A site that mixes lysines with acidic residues across exposed beta strands poses an awkward chemical problem. A binder has to pay for displacing water from these groups, and a charge that suits one of them may repel its neighbour. Here such a site, bordered by a loop and a helix, belonged to the preprotein translocase subunit SecB from Clostridium, and the binder was a nanobody of 113 residues.

Target sequence: MENVQAGTDKCKLKLHKIYVPNISFNRSDNYSEKNSKFQVKVGYETAHSENNSKTKVTIKIEIADKKDDALTINVSLCGIFSMEPNDKENEKFFIKQSLAILFPYLRSLVTNITVQAEIPPIVLPPINFNALIDKQSNNEQS

Starting nanobody: DVQLQASGGGSVQAGGSLRLSCVASQNISDFSGVGWYRQVPGSQRERVALIFLGTPDYAGSVEGRFTISRDNAKNSIYLQMNNLKPEDSAVYYCRATYNGLYWGQGTQVTVSS

In silico complex, binder last:
């Protein structure tokens, strides 16, 4: 996926590369798909290049059996983005748009993993990216 | 492989406090998740607390009483357990998520009435 653009008149967002650095799936013998309820944890990370011209945005997810670890799924999905103008005033907008671009790929990947593992398909629910960014920004200072 | 070593368990009277520690063999800033689980003999292991990319989450039974934290400089993950109850008695395990799931050895917590 290359050269995807989103933005306002003053901000241009470009996706240069998308890739999956890590997938893990763990299923124990005591897993019961009939009685399973899942808890979904989502978060993100950013890493800036030397001259701050590009940013790697990684969305990460853990899906786990609500009660214990009878089933766990962990997925990381990376996008390499740039935005013009590139300044801190636009950081939240940049992260929000980057996550919105990545999330459909993550949703598809999770569903495909569950189908291939022969468990009932899991479709990720919509996520409030504003709320996620606000929560993580407050916690990252810890 | 990631190695985790948990400590800080012991015996305490109900209402008391304990602090569990877990030291990792690698830089914990690279982990997407760090957490504490507990197990009573004959039962399945249950989640107590988890930090996923900086966001903590707690089991309902311990919320308000337990606090999970991490210290990246010391490669350490902590569980502060306050107002302990007899039902908190269990073997406690730390867990890390990196390129897979990694478990520490258990540390026993015993809470007397």
């Amino acid at each position: 996926m290359e050269n995807v653009q989103a933005g306002t008149d003053k901000c241009k967002l470009k996706l240069h590369k998308i890739y999956v650095p890590n997938i893990s799936f763990n299923r124990s013998d005591n897993y019961s798909e009939k009685n399973s309820k899942f808890q979904v944890k989502v978060g993100y990370e950013t890493a800036h290049s030397e001259n701050n011209s590009k940013t790697k945005v990684t969305i990460k997810i853990e899906i786990a059996d609500k009660k214990d670890d009878a089933l766990t799924i962990n997925v990381s999905l990376c996008g390499i983005f740039s935005m013009e103008p590139n300044d801190k005033e636009n950081e939240k907008f940049f992260i929000k748009q980057s996550l919105a671009i990545l999330f459909p790929y993550l949703r598809s990947l999770v569903t495909n993993i569950t189908v291939q593992a022969e468990i009932p398909p899991i479709v990720l629910p919509p996520i409030n990216f504003n709320a996620l960014i606000d929560k993580q920004s407050n916690n990252e200072q810890s | 492989d990631v190695q985790l070593q948990a400590s800080g368990g012991g015996s305490v009277q109900a209402g008391g406090s304990l602090r569990l520690s877990c030291v990792a063999s690698q830089n914990i800033s690279d982990f997407s998740g760090v957490g504490w689980y507990r197990q009573v003999p004959g039962s399945q292991r249950e989640r107590v607390a988890l930090i996923f990319l900086g966001t903590p989450d707690y089991a309902g039974s311990v919320e308000g009483r337990f606090t999970i934290s991490r210290d990246n400089a010391k490669n350490s993950i902590y569980l502060q357990m306050n107002n302990l109850k007899p039902e908190d008695s269990a073997v406690y395990y730390c867990r890390a998520t990196y390129n897979g799931l990694y478990w520490g050895q258990g540390t026993q917590v015993t809470v007397s009435s």

Nothing below was measured: the structures and every effect on binding came from a predictive model and are, at best, informed guesses. Residues are numbered sequentially along each chain, not by an antibody scheme.

In the starting model, the nanobody's CDR2 laid F52 and L53 on the target's strands, while its D57 paired with target K41. From CDR3, R95 formed salt bridges with target E62 and D69, and framework residues Y37 and W103 also met D69. This design was the first lead.

Trial 1 made T97->N, and the result was superior to the starting design by the score. The threonine in CDR3 had rested against target N74, whereas asparagine hydrogen bonded to both N74 and E62. Its amide reaches farther than a threonine hydroxyl and offers separate donor and acceptor groups, which probably suited these two polar partners. Elsewhere, binder N99 gained contact with target N22, and binder S32 eased away from target K60. This variant became the current lead.

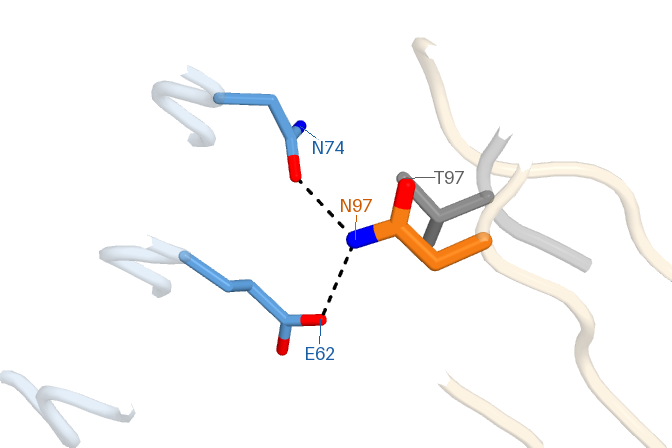
T97->N beside target E62 and N74, with the old side chain in gray, the new one in orange and target residues in blue. Here and below, any dashes link polar atoms that lie close in one sampled model; the description keeps to bonds found in a majority of the models.

Trial 2, T55->S + N97->T, was inferior to the current lead by the score. In CDR2, T55 had leaned on K135 of the target helix, and the smaller serine only grazed K135 and N139. The restored T97 hydrogen bonded to target E62 but no longer to N74, and binder N99 lost target N22. New links from binder R47 to target D69 and from the G54 backbone to target N139 evidently did not compensate. Either mutation could have caused the decline, and neither was kept.

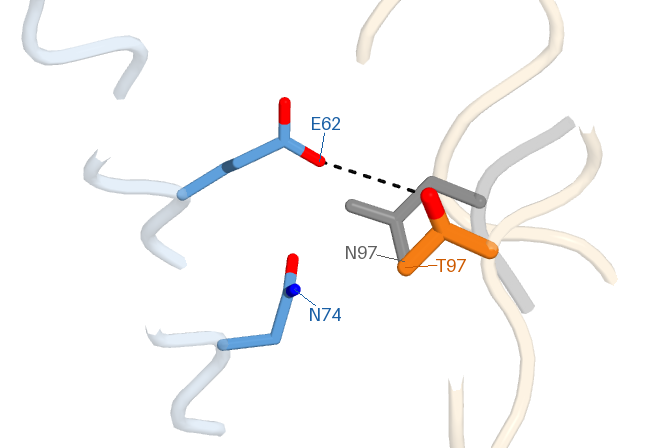
N97->T with target E62 and N74.

Trial 3 combined F52->E + N99->V and came out far inferior by the score. The model could not place this variant reliably, leaving only the old contacts to reason from. Binder F52 had covered target K41, V42, K60, I61 and E62. Glutamate would give up that broad aromatic surface and bring a negative charge near E62, while valine would remove the amide next to target N22. The two effects could not be separated.

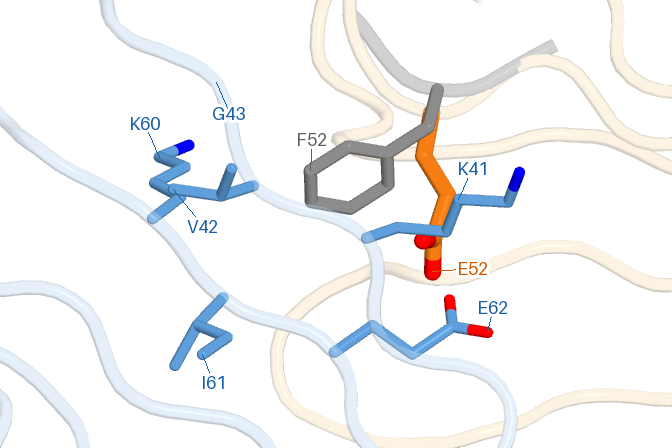
F52->E, laid onto the earlier design's pose, among target K41, V42, G43, K60, I61 and E62.

With L53->A + N97->T, trial 4 was also far inferior by the score, and no dependable binding geometry emerged. Binder L53 had lain across target G43, Y44, E45 and K60. A glycine leaves room on a strand's surface that leucine can fill and alanine may not reach. The reversion also removed the amide bonded to target E62 and N74, so the leucine could not take all the blame.

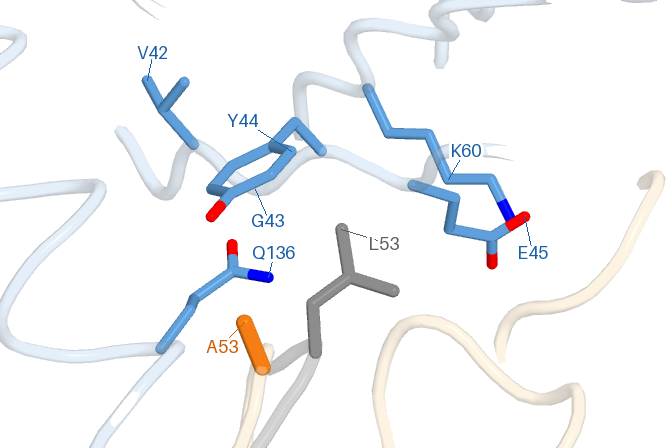
L53->A with target V42, G43, Y44, E45, K60 and Q136.

Trial 5 tested L53->N alone, which the score judged far inferior to the current lead. Its placement on the target was again uncertain. Asparagine is branched like leucine but smaller and polar, so the likely lesson was that the patch around target G43 and Y44 favored a sizeable hydrocarbon side chain, despite the charges on nearby E45 and K60.

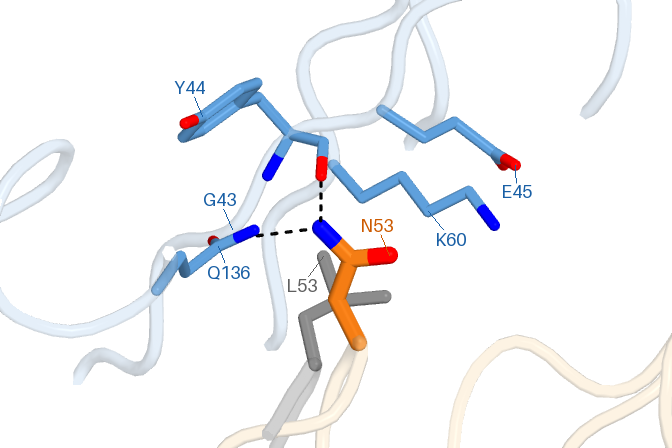
L53->N facing target G43, Y44, E45, K60 and Q136.

In trial 6, L53->A + L101->Q proved inferior by a wide margin, with no trustworthy complex to inspect. L101 in CDR3 had sat against target D69 and T72, and glutamine would have made that contact more polar. Losing two leucines plausibly cost too much nonpolar contact, but the trial did not show whether Q101 alone was tolerable.

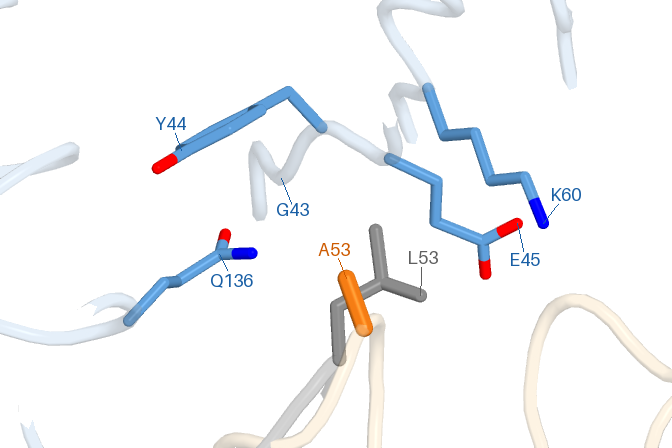
L53->A near target G43, Y44, E45, K60 and Q136.

Trial 7 paired L53->A + D57->N and was likewise far inferior by the score. Binder D57 had made a salt bridge with target K41 and a hydrogen bond with Q39. Asparagine can still hydrogen bond but cannot supply the charge, and the model settled on no clear arrangement. All three variants carrying A53 fared badly, which agreed with trial 5, although alanine was never tested by itself.

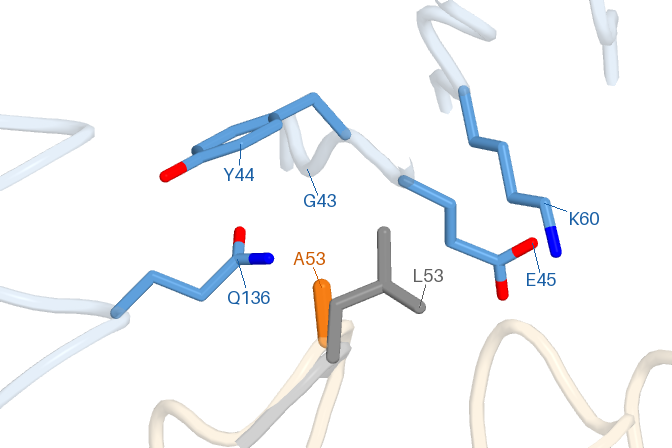
L53->A shown against target G43, Y44, E45, K60 and Q136.

For trial 8, the mutations were S32->T + L101->R, and the score rated the pair far inferior. S32 in CDR1 had only brushed target K60, while L101 had contacted target D69 and T72. Arginine might look attractive beside an aspartate, but binder R95 already paired with D69, so a second long cation may have crowded the area. With two mutations and no reliable structure, that remained conjecture.

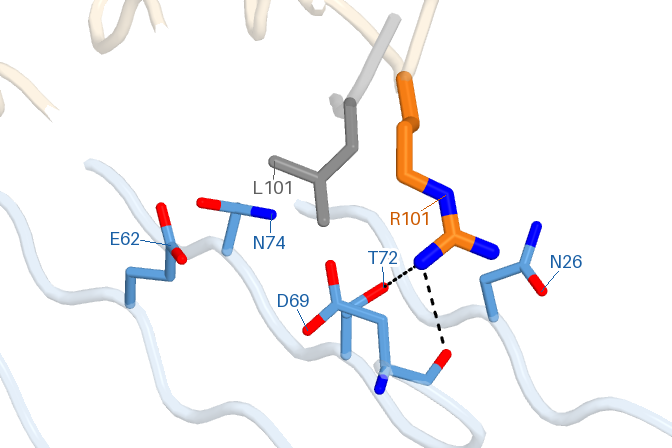
L101->R with target N26, E62, D69, T72 and N74.

The single mutation N99->D in trial 9 was far inferior by the score. N99 in CDR3 had touched target N22, and the variant could not be positioned with confidence. Aspartate keeps nearly the same shape while losing a hydrogen bond donor and adding a negative charge. Either change might have mattered, but the modest original contact did not explain so large a drop.

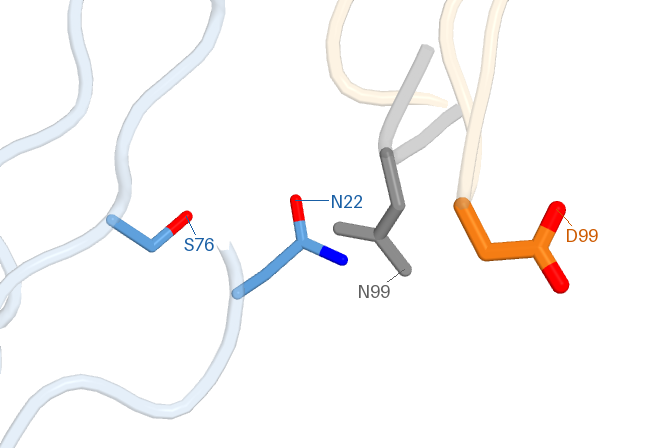
N99->D beside target N22 and S76.

Trial 10 introduced R95->H, giving a design far inferior to the current lead. The arginine had bridged target E62 on a strand and D69 in the loop. Histidine is shorter and mostly uncharged at neutral pH, so it probably could not serve both acids, though the prediction was too uncertain to show its contacts. The current lead still carried only T97->N.

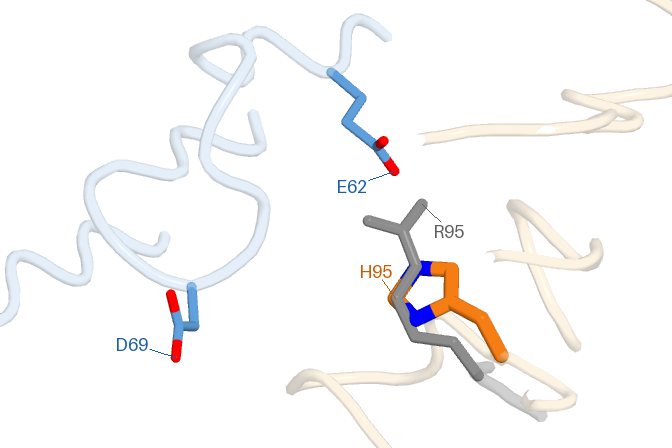
R95->H with target E62 and D69.

Trial 11 introduced L50->D + T55->I, and this pair was far superior by the score. In CDR2, L50 had merely rested against target K41, whereas aspartate formed a salt bridge with it. Binder D57 kept its own bridge to that lysine while losing some close packing. Isoleucine at 55 retained the contact with target K135 and extended it to Q136, plausibly using the hydrocarbon stems of those helix residues.

Farther away, framework R45 gained a salt bridge with target D68, and binder L101 reached target E62. Better charge pairing and broader helix contact were both credible explanations, and no variant separated them. Both mutations joined T97->N in the current lead.

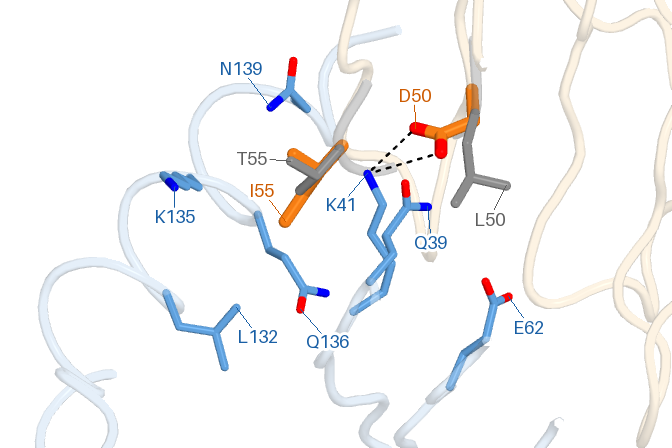
L50->D + T55->I with target Q39, K41, E62, L132, K135, Q136 and N139.

Against that new lead, N97->R + N99->Y in trial 12 was far inferior by the score. Binder N97 had hydrogen bonded to target E62 and N74, while N99 had touched target N22 and made a backbone hydrogen bond with S24. No convincing complex was predicted. Two much larger side chains may have kept CDR3 from lying close to the strands, whatever attraction arginine offered E62.

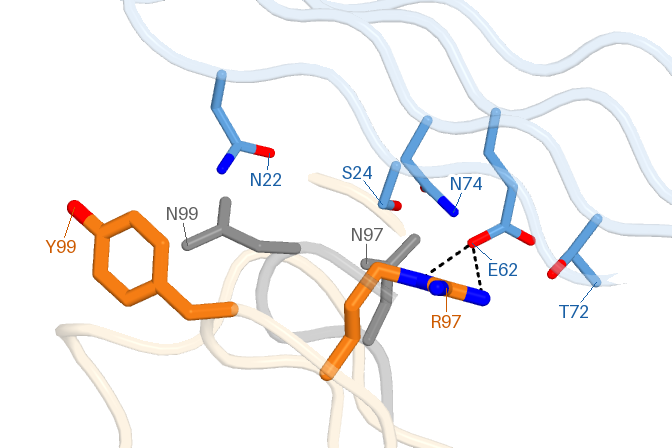
N97->R + N99->Y with target N22, S24, E62, T72 and N74.

Trial 13, S32->I + G54->R, ended up far inferior by the score. Both positions had been marginal, with S32 skimming target K60 and G54 skimming target N139. Isoleucine now packed against K60 and arginine against target E140, while binder L101 lost touch with target E62. These contacts did not account well for the decline. Replacing glycine may have strained the CDR2 turn, but that mutation was not isolated.

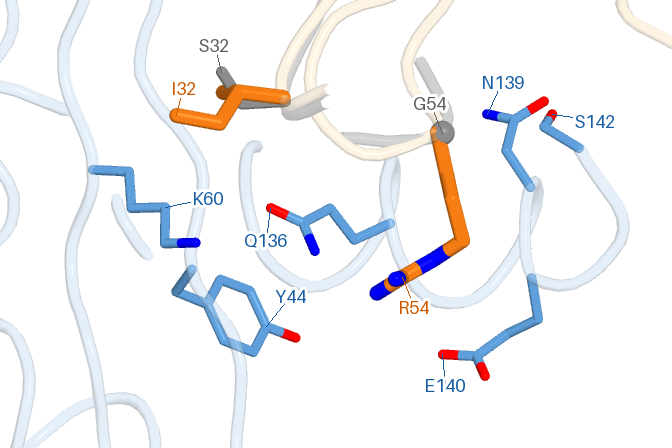
S32->I + G54->R with target Y44, K60, Q136, N139, E140 and S142.

Trial 14 made the reversion N97->T on its own, and by the score it was far inferior. Threonine scarcely reached target E62 and N74, and the nanobody shifted. The salt bridges from binder R45 to target D68 and from binder R95 to target D69 disappeared, as did the contact between binder N99 and target N22. Together with trial 1, this suggested that the asparagine's hydrogen bonds helped position the surrounding interface.

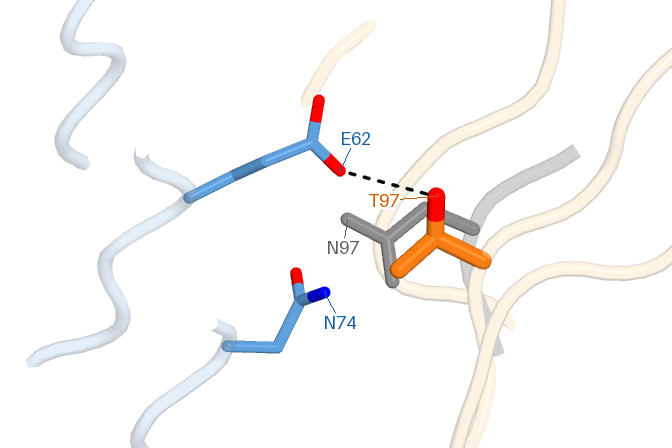
N97->T next to target E62 and N74.

R95->F, in trial 15, was inferior by a large margin. The nanobody adopted a different pose, in which phenylalanine made only glancing contact with the target's Q97, and the bridges from position 95 to target E62 and D69 were gone. Neither ring tried here had replaced arginine successfully, which pointed to a need for positive charge and reach.

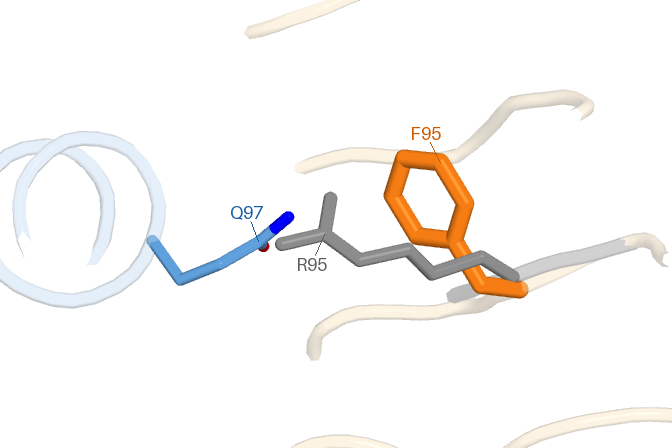
R95->F near target Q97, with the old binder laid onto the new pose.

Trial 16 made D57->E and was about level with the current lead by the score. Glutamate preserved the salt bridge to target K41, and binder P56 picked up a contact with target N139. A flexible lysine could presumably accommodate either length of acid. With no clear gain, D57 stayed.

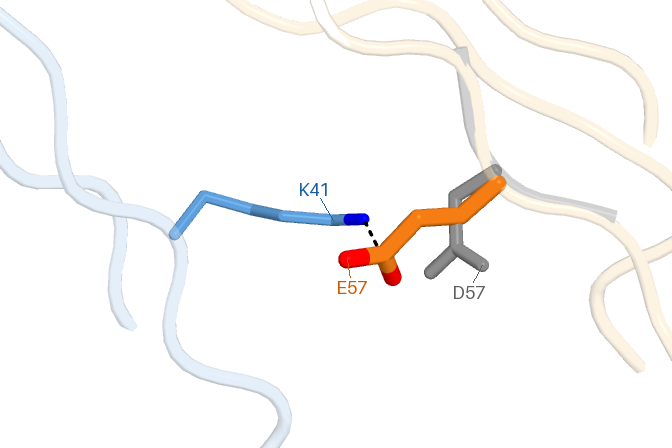
D57->E with target K41.

In trial 17, N97->H was far inferior by the score. Histidine hydrogen bonded to target S24 and rested on N74, giving up the asparagine's bonds to E62 and N74. Binder D57 gained a hydrogen bond to target Q39, but binder D50 now lay near the like charge of target E62. Binder R45, N99 and L101 also lost their respective links to target D68, N22 and E62. The larger ring seemed to disturb the network that the amide had supported.

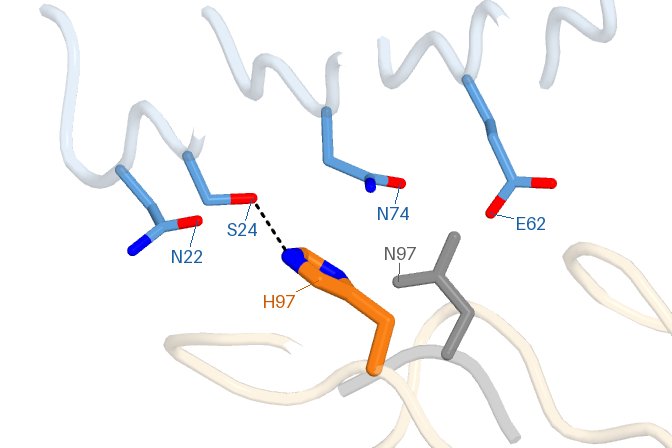
N97->H with target N22, S24, E62 and N74.

The best design overall was therefore that of trial 11, carrying L50->D + T55->I + T97->N. It was far superior to the start by the score, although its interface was predicted with only moderate confidence.

Final sequence: DVQLQASGGGSVQAGGSLRLSCVASQNISDFSGVGWYRQVPGSQRERVADIFLGIPDYAGSVEGRFTISRDNAKNSIYLQMNNLKPEDSAVYYCRANYNGLYWGQGTQVTVSS

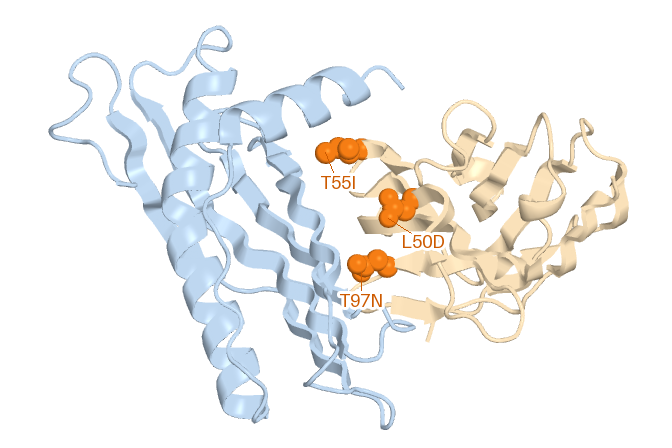
The whole final complex, with the target in pale blue, the binder in pale orange and the side chains that differ from the start as orange spheres.

For this target, the predictions favored charges matched locally. Target K41 was met by acids at binder positions 50 and 57, with either aspartate or glutamate serving at 57. Target E62 and D69 called for arginine at 95, while framework R45 and W103 engaged the acidic loop at D68 and D69. Binder R47 remained close to target K41, a possible repulsion that was never tested.

Alongside those charges, the predictions favored nonpolar bulk in CDR2 and compact amides in CDR3. That meant L53 over target G43 and Y44, F52 beside it and I55 against the helix, with N97 bonding to target E62 and N74, N99 beside target N22, and L101 against target T72. Single mutations supported the choices at 53, 57, 95, 97 and 99, whereas those at 50, 52, 55 and 101 rested on paired changes. For predicted binding, the things to avoid were a small or polar residue at 53, loss of the arginine at 95, replacement of either CDR3 asparagine, and added bulk at 32 and 54 together, where new contacts accompanied a much poorer result.